Designing a minibinder against a Pusillimonas TNase-like protein

The target is a TNase-like domain-containing protein from Pusillimonas.

Target sequence: MFSGKRHKKQGKITGAPARLGAVIAAVAAAWFAYSQNGSADSTATPDTLVCTISSVHDGDSLRANCPGQKNSVKVRLHQIDAPELDQKHGIASRDMLRNLCRRGEPVELTVTGTDQYDRMLADARCAGKDVATTMVSEGAAWVYAQYVRDKTLLSVQQRAQTARIGLWNDSAPTAPWEHRREQRHQ

Starting binder: SKDKELQKEAEELKMKIHNKHQKTFEDVMAAYGKISDKEMLESLAKFLKDVMKDTKKLVKEFKGKSKKAYRRLKAKYDMIEHVYKYVMAN

Predicted complex (target, then binder):
């Protein structure tokens, strides 16, 4: 009779941080961003936003509900390139990002621009973790050398390759840009 | 230009709001782990609400004076409100 009288109906979020921790992180991020001399001109300067995850489409893009926007915003995590959904490892990559950036949870976005398709180009933090670093360290995405600003991502990728983590467990994984090139020649 | 002066004024006034509330923010964060989760959420919500009040007044002040200053202030207000709603949903 030692199990106690716990009336705990807490849903177990396997591998997820405590919910209060996520709230505190979101408030701290917003307060830091409040102090920034940022621009309402979303195209010109890096800005830090706190948004809410709406959906994850693949391993390098997501949609978020952001302050002041009627509709969800499509976000491209432009320091990484994930396998396409129709590519080997593409579903696993998407699922990794979905587990990291869970629907309804906060995401801290550091906006670096927009592309020609009106996507927000950004770096993201979800659940207190840097998304690019996490995805690359788990072998779920490639570093996109064309756009990489954090050169430590290259070392993270090399370590994942050496340890044969995730997509690197394949002896000859096809890069997403090579996959896209092959699709255009069909 | 006159608009650049208004933008500078808006930024200065926003930073006065930030400075006014910085001690409260630090006190609330320092209470984490020392008060109940419910009390912590209530303290975070009150902090955000008080910041929203002050920021909303500033947004109203610059509406019609400078489109850029208004947009910058509105963006800060909207972000704080977004997080406030997230806090209140927990």
């Amino acid at each position: 009779m030692f199990s106690g009288k716990r009336h705990k109906k807490q849903g177990k979020i396997t591998g997820a941080p405590a919910r209060l921790g996520a709230v505190i992180a979101a408030v701290a991020a917003a307060w830091f961003a409040y102090s920034q001399n940022g621009s309402a001109d979303s195209t010109a300067t890096p800005d830090t936003l706190v948004c809410t995850i709406s959906s994850v489409h693949d391993g390098d893009s997501l949609r978020a509900n952001c302050p002041g926007q009627k509709n969800s915003v499509k976000v491209r995590l432009h320091q990484i390139d994930a396998p396409e959904l129709d590519q080997k490892h593409g579903i696993a990559s998407r699922d990794m990002l979905r587990n990291l950036c869970r629907r309804g949870e906060p995401v801290e976005l550091t906006v670096t621009g927009t592309d020609q398709y009106d996507r927000m180009l950004a770096d993201a933090r979800c659940a207190g973790k840097d998304v690019a670093t996490t995805m690359v360290s788990e072998g779920a995405a490639w570093v996109y050398a064309q756009y990489v600003r954090d050169k430590t991502l290259l070392s993270v990728q090399q370590r994942a390759q050496t340890a044969r983590i995730g997509l690197w467990n394949d002896s000859a994984p096809t890069a997403p840009w090579e996959h896209r090139r092959e699709q255009r020649h069909q | 230009s006159k608009d650049k002066e208004l933008q500078k004024e808006a930024e200065e006034l926003k930073m006065k709001i930030h400075n006014k509330h910085q001690k409260t923010f630090e006190d609330v964060m320092a209470a984490y782990g020392k008060i109940s989760d419910k009390e912590m959420l209530e303290s975070l919500a009150k902090f955000l609400k008080d910041v929203m009040k002050d920021t909303k007044k500033l947004v109203k002040e610059f509406k019609g004076k400078s489109k850029k200053a208004y947009r910058r202030l509105k963006a800060k207000y909207d972000m704080i409100e977004h997080v406030y709603k997230y806090v209140m949903a927990n």

Every structure and binding outcome here is computed, not measured.

In the binder's first helix, His18 lies against target Trp31, Tyr34 and Ser35. What happens to binding when we change histidine 18 to tyrosine?

Result: Predicted binding stays level, so the starting design remains the current lead. Tyrosine meets the same residues, suggesting that one ring can replace another here.

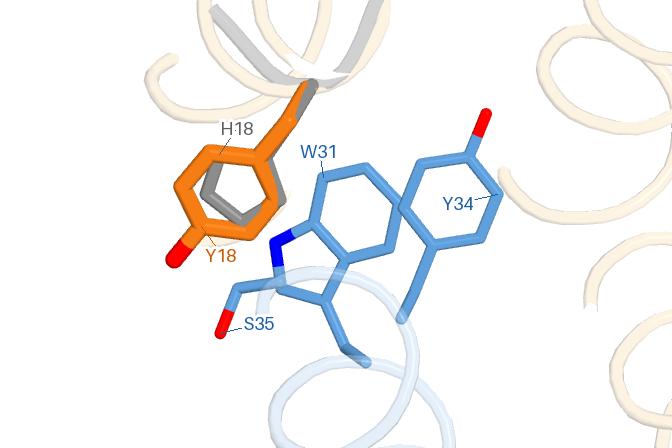
Histidine 18 to tyrosine beside target Trp31, Tyr34 and Ser35, with the old side chain gray, the new one orange and target residues blue. Here and below, any dashes link polar atoms that lie close in one sampled model; the discussion ignores those that don't recur across predictions.

Now judge leucine 48 to phenylalanine in the second helix, with lysine 68 to arginine in the third. The leucine touches target Val27, and the lysine grazes Asp41. Does binding drop?

Result: No, it is predicted to hold steady, and neither substitution is kept. Phenylalanine also reaches target Ala30, but neighboring binder Phe47 loses target Val27, perhaps cancelling the gain. Arginine finds no lasting partner.

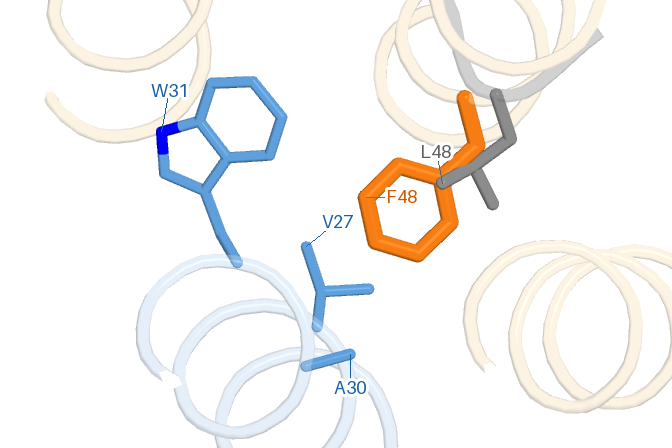
Leucine 48 to phenylalanine, with target Val27, Ala30 and Trp31.

Return to the ring beside target Trp31, Tyr34 and Ser35. Does histidine 18 to phenylalanine make the binder stick better?

Result: No, modelled binding stays roughly where it was, and histidine remains. Phenylalanine keeps the same partners, so a polar ring seems unnecessary.

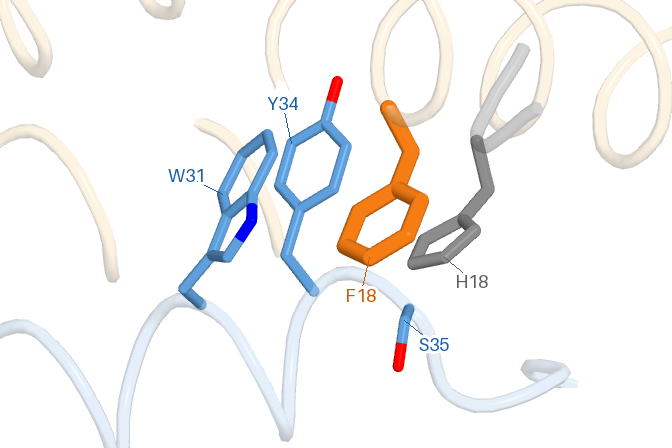
Histidine 18 to phenylalanine, with target Trp31, Tyr34 and Ser35.

Binder Leu44, in the second helix, rests on target Val27, while binder Arg72, in the third, skims the target loop from Asn37 to Ala40. What follows from leucine 44 to valine with arginine 72 to alanine?

Result: Predicted binding stays level, and the lead stands. Valine only brushes target Val23, Ile24 and Val27, and alanine brushes Gly38. Neither longer side chain appears essential.

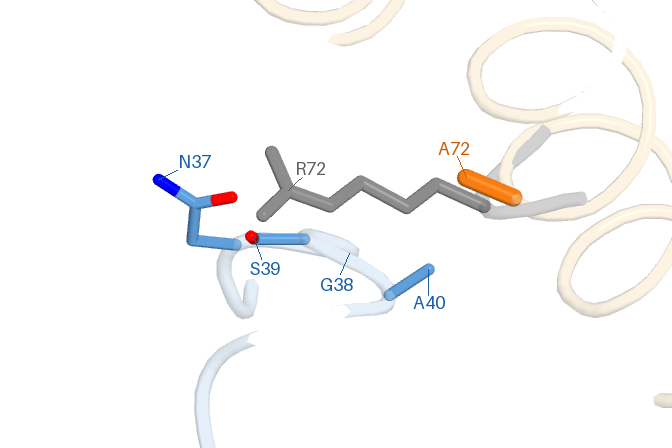
Arginine 72 to alanine, with target Asn37, Gly38, Ser39 and Ala40.

This round pairs methionine 40 to isoleucine with asparagine 90 to glutamine. The second-helix methionine covers target Leu20 and Ile24; the terminal asparagine hydrogen-bonds to target Arg19 and touches Val23. Does binding drop?

Result: No, predicted binding climbs, and this becomes the current lead. Isoleucine retains only target Leu20, while glutamine preserves the Arg19 bond and Val23 contact. These contacts do not explain the gain, and neither substitution can be credited alone.

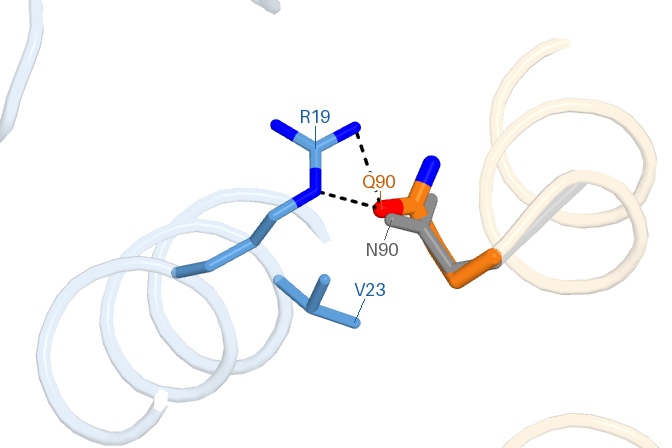
Asparagine 90 to glutamine, with target Arg19 and Val23.

In the third helix, binder Lys76 and Ile80 both touch target Tyr34. The lysine also hydrogen-bonds to the target backbone at Ala33 and Gln36, and the isoleucine meets Ala30. Does lysine 76 to alanine with isoleucine 80 to valine help?

Result: No, computed binding is about the same, so we keep the lead. Both smaller residues touch only target Tyr34, suggesting that those backbone bonds are dispensable.

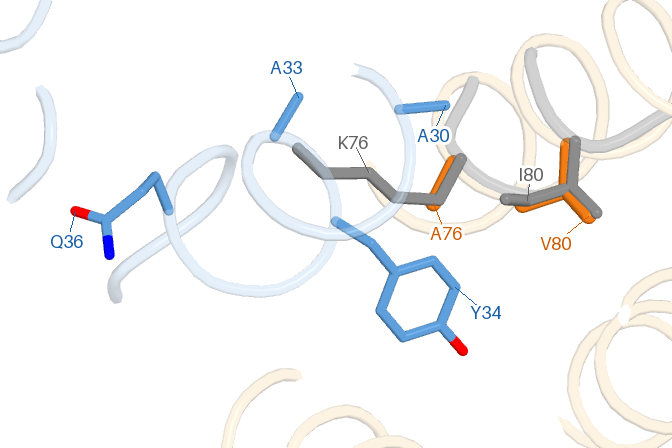
Lysine 76 to alanine and isoleucine 80 to valine, with target Ala30, Ala33, Tyr34 and Gln36.

Binder His18 now also hydrogen-bonds to target Trp31. Binder His82, in the third helix, touches target Cys51 and Pro67 and bonds to Thr52 and the Asn65 backbone. What happens with histidine 18 to arginine and histidine 82 to phenylalanine?

Result: Predicted binding stays level, and both histidines remain. Arginine bonds to target Ser35 instead. Phenylalanine spreads across target Cys51, Thr52 and Asn65 through Pro67, possibly making up in packing for the lost hydrogen bonds.

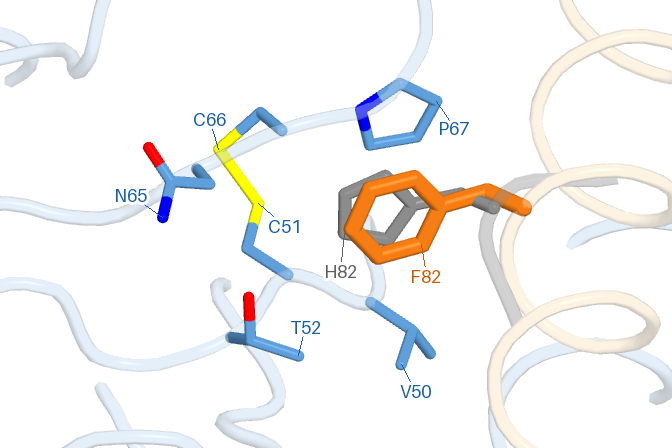
Histidine 82 to phenylalanine, with target Cys51, Thr52, Asn65 and Pro67.

Consider valine 51 to phenylalanine with arginine 72 to leucine. The second-helix valine contacts target Trp31 and Tyr34, and the arginine now meets Ser39. Does binding fall?

Result: No, it holds steady in the prediction, leaving the lead unchanged. Phenylalanine keeps the same aromatic partners, and leucine shifts to target Gly38. The larger side chain at 51 apparently adds little.

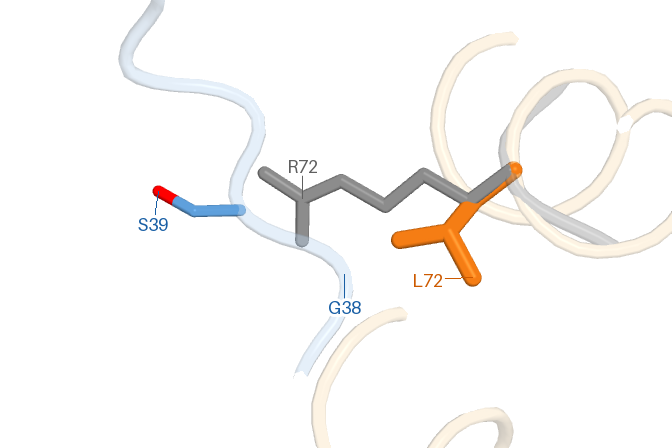
Arginine 72 to leucine, with target Gly38 and Ser39.

Binder Phe25, in the first helix, meets target Ala28 and Trp31; binder Tyr32, in the following loop, meets target Leu20 and Ile24. Does phenylalanine 25 to proline with tyrosine 32 to phenylalanine improve binding?

Result: No, predicted binding is far worse, and the pair is discarded. The variant cannot be placed reliably on the target, so its contacts are unknown. Proline plausibly disrupts the helix while removing an aromatic contact, though its effect is not isolated.

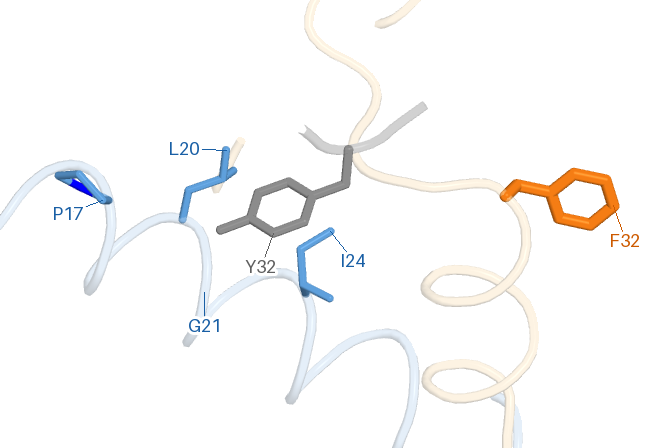
Tyrosine 32 to phenylalanine, overlaid on the earlier design's pose, with target Pro17, Leu20, Gly21 and Ile24.

Late in the third helix, binder Tyr86 touches target Val23 and Pro106 and hydrogen-bonds to Glu105. What does tyrosine 86 to phenylalanine do?

Result: Binding is predicted to improve, giving a new lead. Without its hydroxyl, the ring loses the bond but nestles against target Ala18, Val23, Glu105 and Pro106, and binder Gln90 gains a bond to the target's Ala18 backbone. This largely nonpolar patch probably prefers a nonpolar partner.

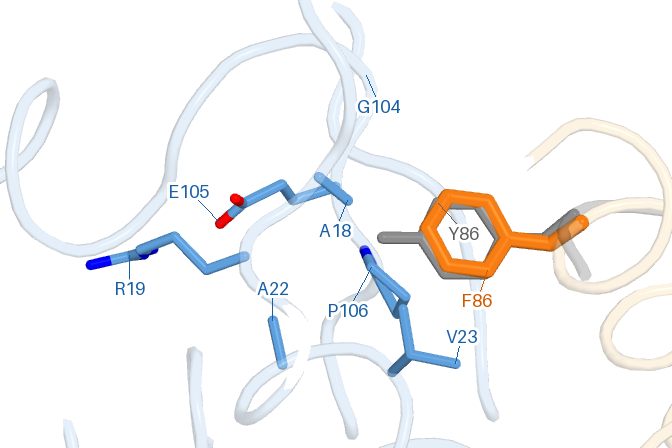
Tyrosine 86 to phenylalanine, with target Ala18, Val23, Glu105 and Pro106.

Judge isoleucine 17 to valine with aspartate 78 to tryptophan. The first-helix isoleucine grazes target Trp31 and Tyr34, and the third-helix aspartate grazes Pro67. Does binding drop?

Result: Yes, predicted binding drops sharply, and the lead stands. Valine keeps the light contacts. Tryptophan settles on target Pro67 and Gly68, but binder Met79 loses target Leu49 and Val50. The bulky ring may dislodge its neighbor, although either substitution could contribute.

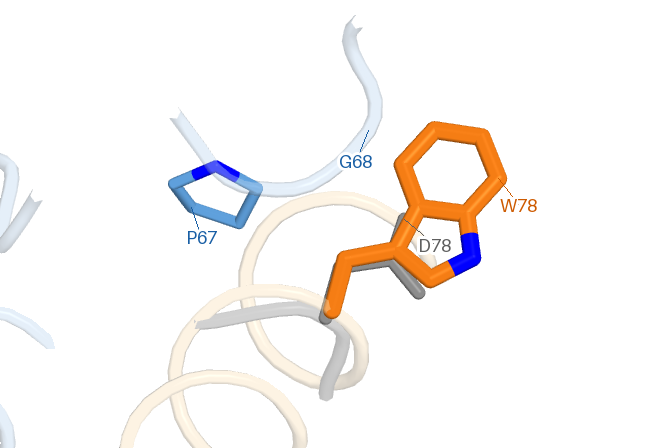
Aspartate 78 to tryptophan, with target Pro67 and Gly68.

Binder Lys76 still bonds to the target backbone at Ala33 and Gln36, and binder Phe86 spans target Ala18, Val23, Glu105 and Pro106. Does lysine 76 to glutamate with phenylalanine 86 to leucine strengthen binding?

Result: Yes, modelled binding improves, and both enter the current lead. Glutamate touches target Tyr34 and hydrogen-bonds to Asn37, whose backbone gains a bond from binder Lys14. Leucine keeps only target Pro106, while binder Gln90 picks up target Val23. The new bonds may help, but the substitutions' effects cannot be separated.

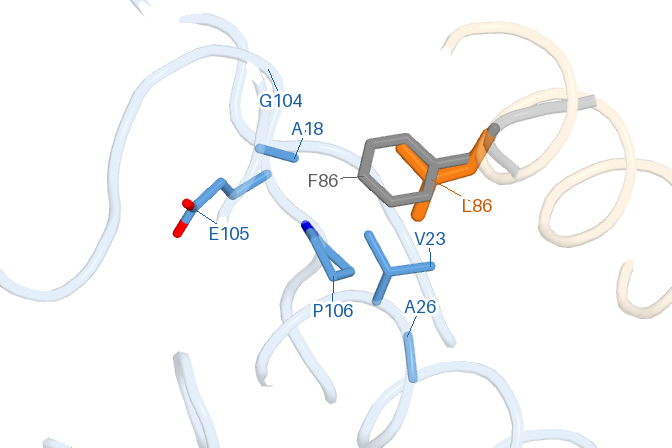
Phenylalanine 86 to leucine, with target Ala18, Val23, Glu105 and Pro106.

Binder Leu44 touches target Val27, and binder Met79, in the third helix, bridges the target's helix at Ala30 and Ala33 and its strand at Leu49 and Val50. What happens with leucine 44 to tyrosine and methionine 79 to phenylalanine?

Result: Predicted binding deteriorates greatly, and neither is kept. Tyrosine adds target Val23 and Ile24, and phenylalanine retains methionine's partners, but binder Met29 and Leu48 lose target Ile24 and Val27 respectively. Rigid rings may crowd these closely packed surfaces.

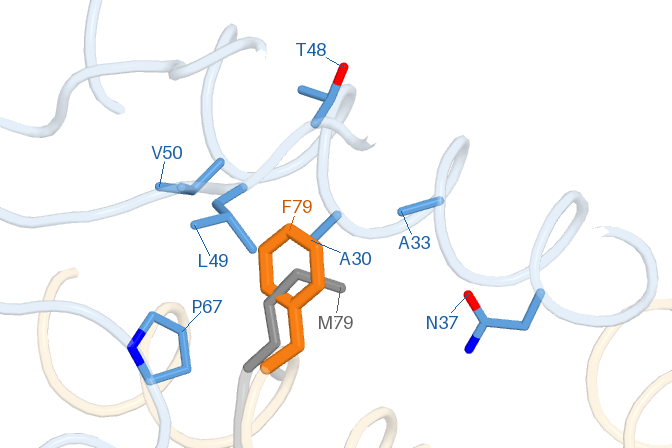
Methionine 79 to phenylalanine, with target Ala30, Ala33, Leu49 and Val50.

Take aspartate 37 to asparagine with valine 83 to alanine. The second-helix aspartate touches target Leu20, and the third-helix valine meets Ala30 and Val50. Does binding weaken?

Result: Yes, it is predicted to weaken, so the lead stays. Asparagine keeps target Leu20, whereas alanine scarcely reaches Ala30 and loses Val50. A gap in the hydrophobic packing is a likely cause.

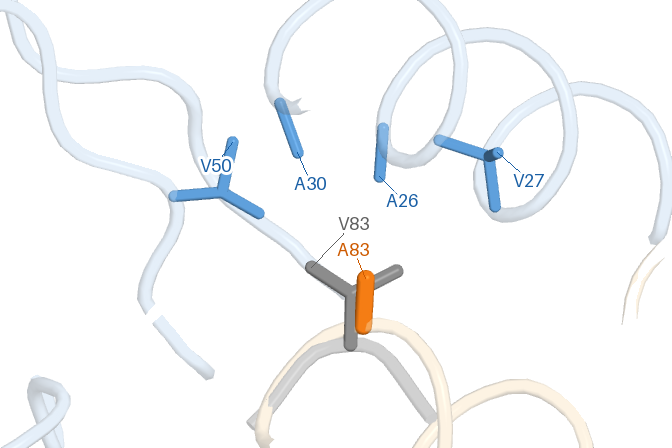
Valine 83 to alanine, with target Ala26, Val27, Ala30 and Val50.

Binder Gln22, in the first helix, hydrogen-bonds to target Trp31, and binder His82 to target Thr52 and the Asn65 backbone. Would glutamine 22 to histidine with histidine 82 to tryptophan tighten binding?

Result: No, computed binding is much worse, and both are set aside. The bonds to target Trp31 and Thr52 survive at these positions, but tryptophan loses the Asn65 bond and Cys51 contact. Phenylalanine also lacked that bond without evident cost, so tryptophan's bulk or the change at 22 seems likelier to be responsible.

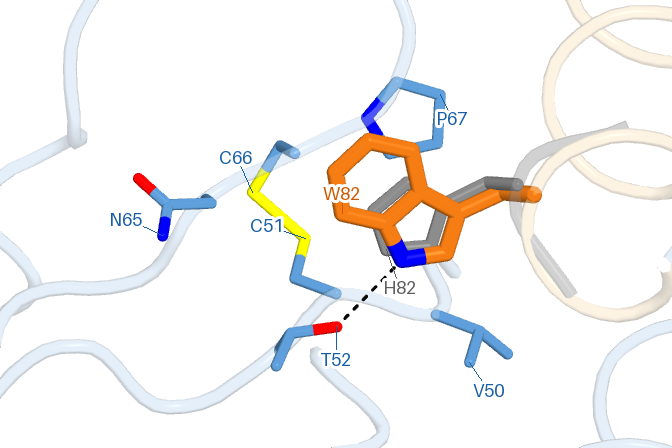
Histidine 82 to tryptophan, with target Cys51, Thr52, Asn65 and Pro67.

In the second helix, binder Asp37 and Phe47 touch target Leu20 and Trp31 respectively. What comes of aspartate 37 to asparagine with phenylalanine 47 to tryptophan?

Result: Predicted binding stays level, and the lead is unchanged. Asparagine keeps target Leu20; tryptophan gains target Val27 as binder Leu48 loses it. Asparagine seems tolerated, which points to alanine at 83 as the earlier problem.

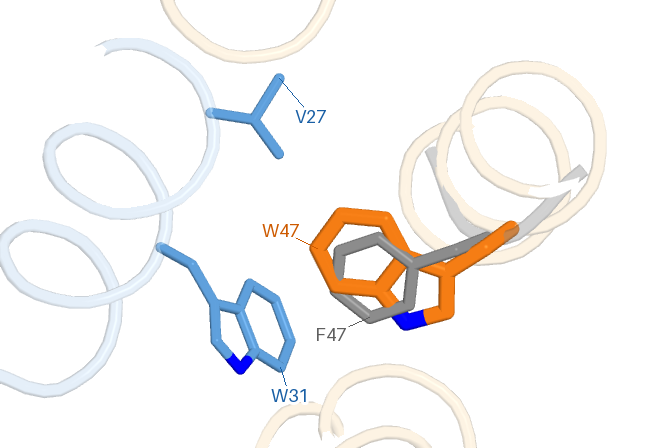
Phenylalanine 47 to tryptophan, with target Val27 and Trp31.

Weigh lysine 14 to aspartate with arginine 72 to lysine. The first-helix lysine bonds to the target backbone at Tyr34 and Asn37, and the arginine touches Gly38. Does binding drop?

Result: No, modelled binding holds steady, and neither is adopted. Aspartate hydrogen-bonds to target Tyr34, and the new lysine takes over the Asn37 backbone bond, perhaps compensating.

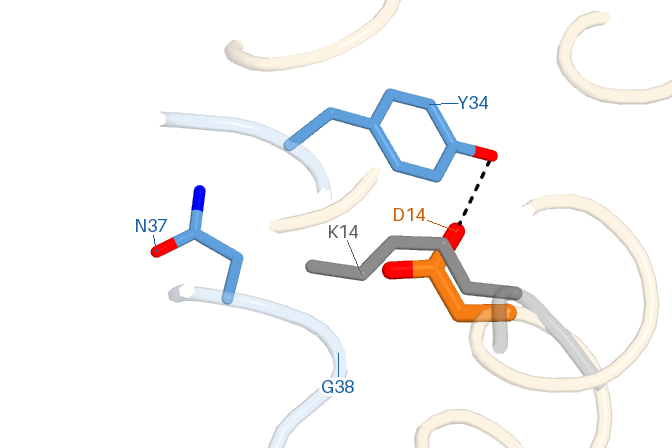
Lysine 14 to aspartate, with target Tyr34, Asn37 and Gly38.

Binder Met79 sits among target Ala30, Ala33, Leu49 and Val50, and binder Leu86 against target Pro106. Does methionine 79 to tyrosine with leucine 86 to phenylalanine make the binder stick better?

Result: No, predicted binding is far worse, and the lead stands. Tyrosine adds a bond to the target's Val50 backbone and phenylalanine regains Val23 and Glu105, but bonds to target Asn37 and Ala18 disappear elsewhere. Since phenylalanine served an earlier lead, suspicion falls on the ring at 79.

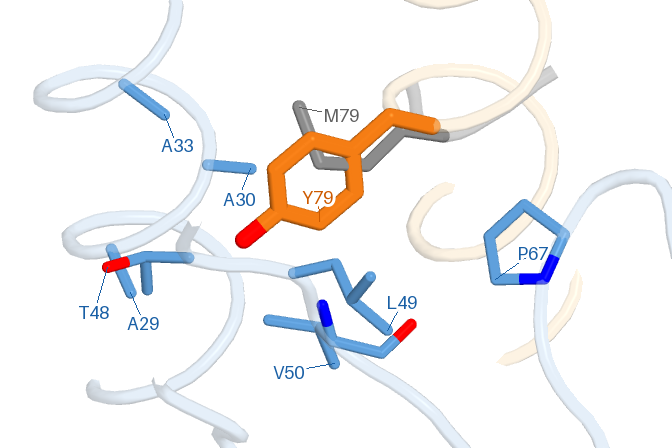
Methionine 79 to tyrosine, with target Ala30, Ala33, Leu49 and Val50.

The best design comes from round twelve and is predicted to bind far better than the start, with a confidently modelled interface. It carries methionine 40 to isoleucine, lysine 76 to glutamate, tyrosine 86 to leucine and asparagine 90 to glutamine.

Final binder: SKDKELQKEAEELKMKIHNKHQKTFEDVMAAYGKISDKEILESLAKFLKDVMKDTKKLVKEFKGKSKKAYRRLKAEYDMIEHVYKLVMAQ

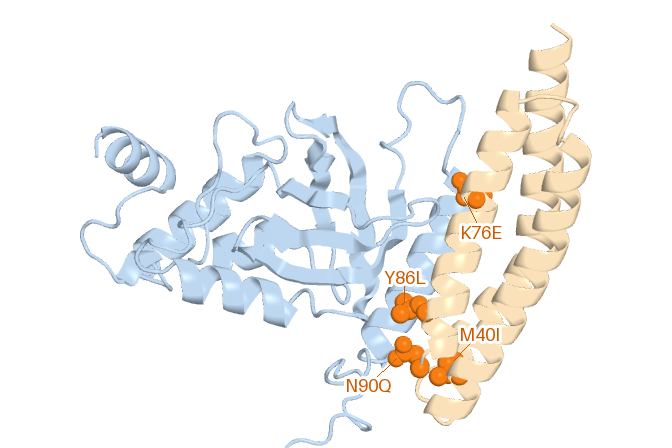
The final complex, with the target pale blue, the binder pale orange and side chains that differ from the start as orange spheres.

What, then, does this target want? The predictions favor mostly hydrophobic cover along its helix: binder Tyr32, Ile40 and Leu41 on target Leu20, binder Leu44 and Leu48 on target Val27, and binder His18, Phe25, Phe47, Val51 and Ile80 around target Trp31 and Tyr34. Binder position 18 accepts several large side chains. Polar partners suit the edges, where binder Lys14 and Glu76 reach target Asn37 and binder Gln90 reaches target Ala18.

Along the binder's third helix, the predictions favor flexible methionine at 79, a modest ring at 82, valine's bulk at 83 and a nonpolar residue at 86. They argue against proline at 25, tryptophan at 78 or 82, aromatic rings at 79 and alanine at 83, although each of these warnings rests on paired substitutions.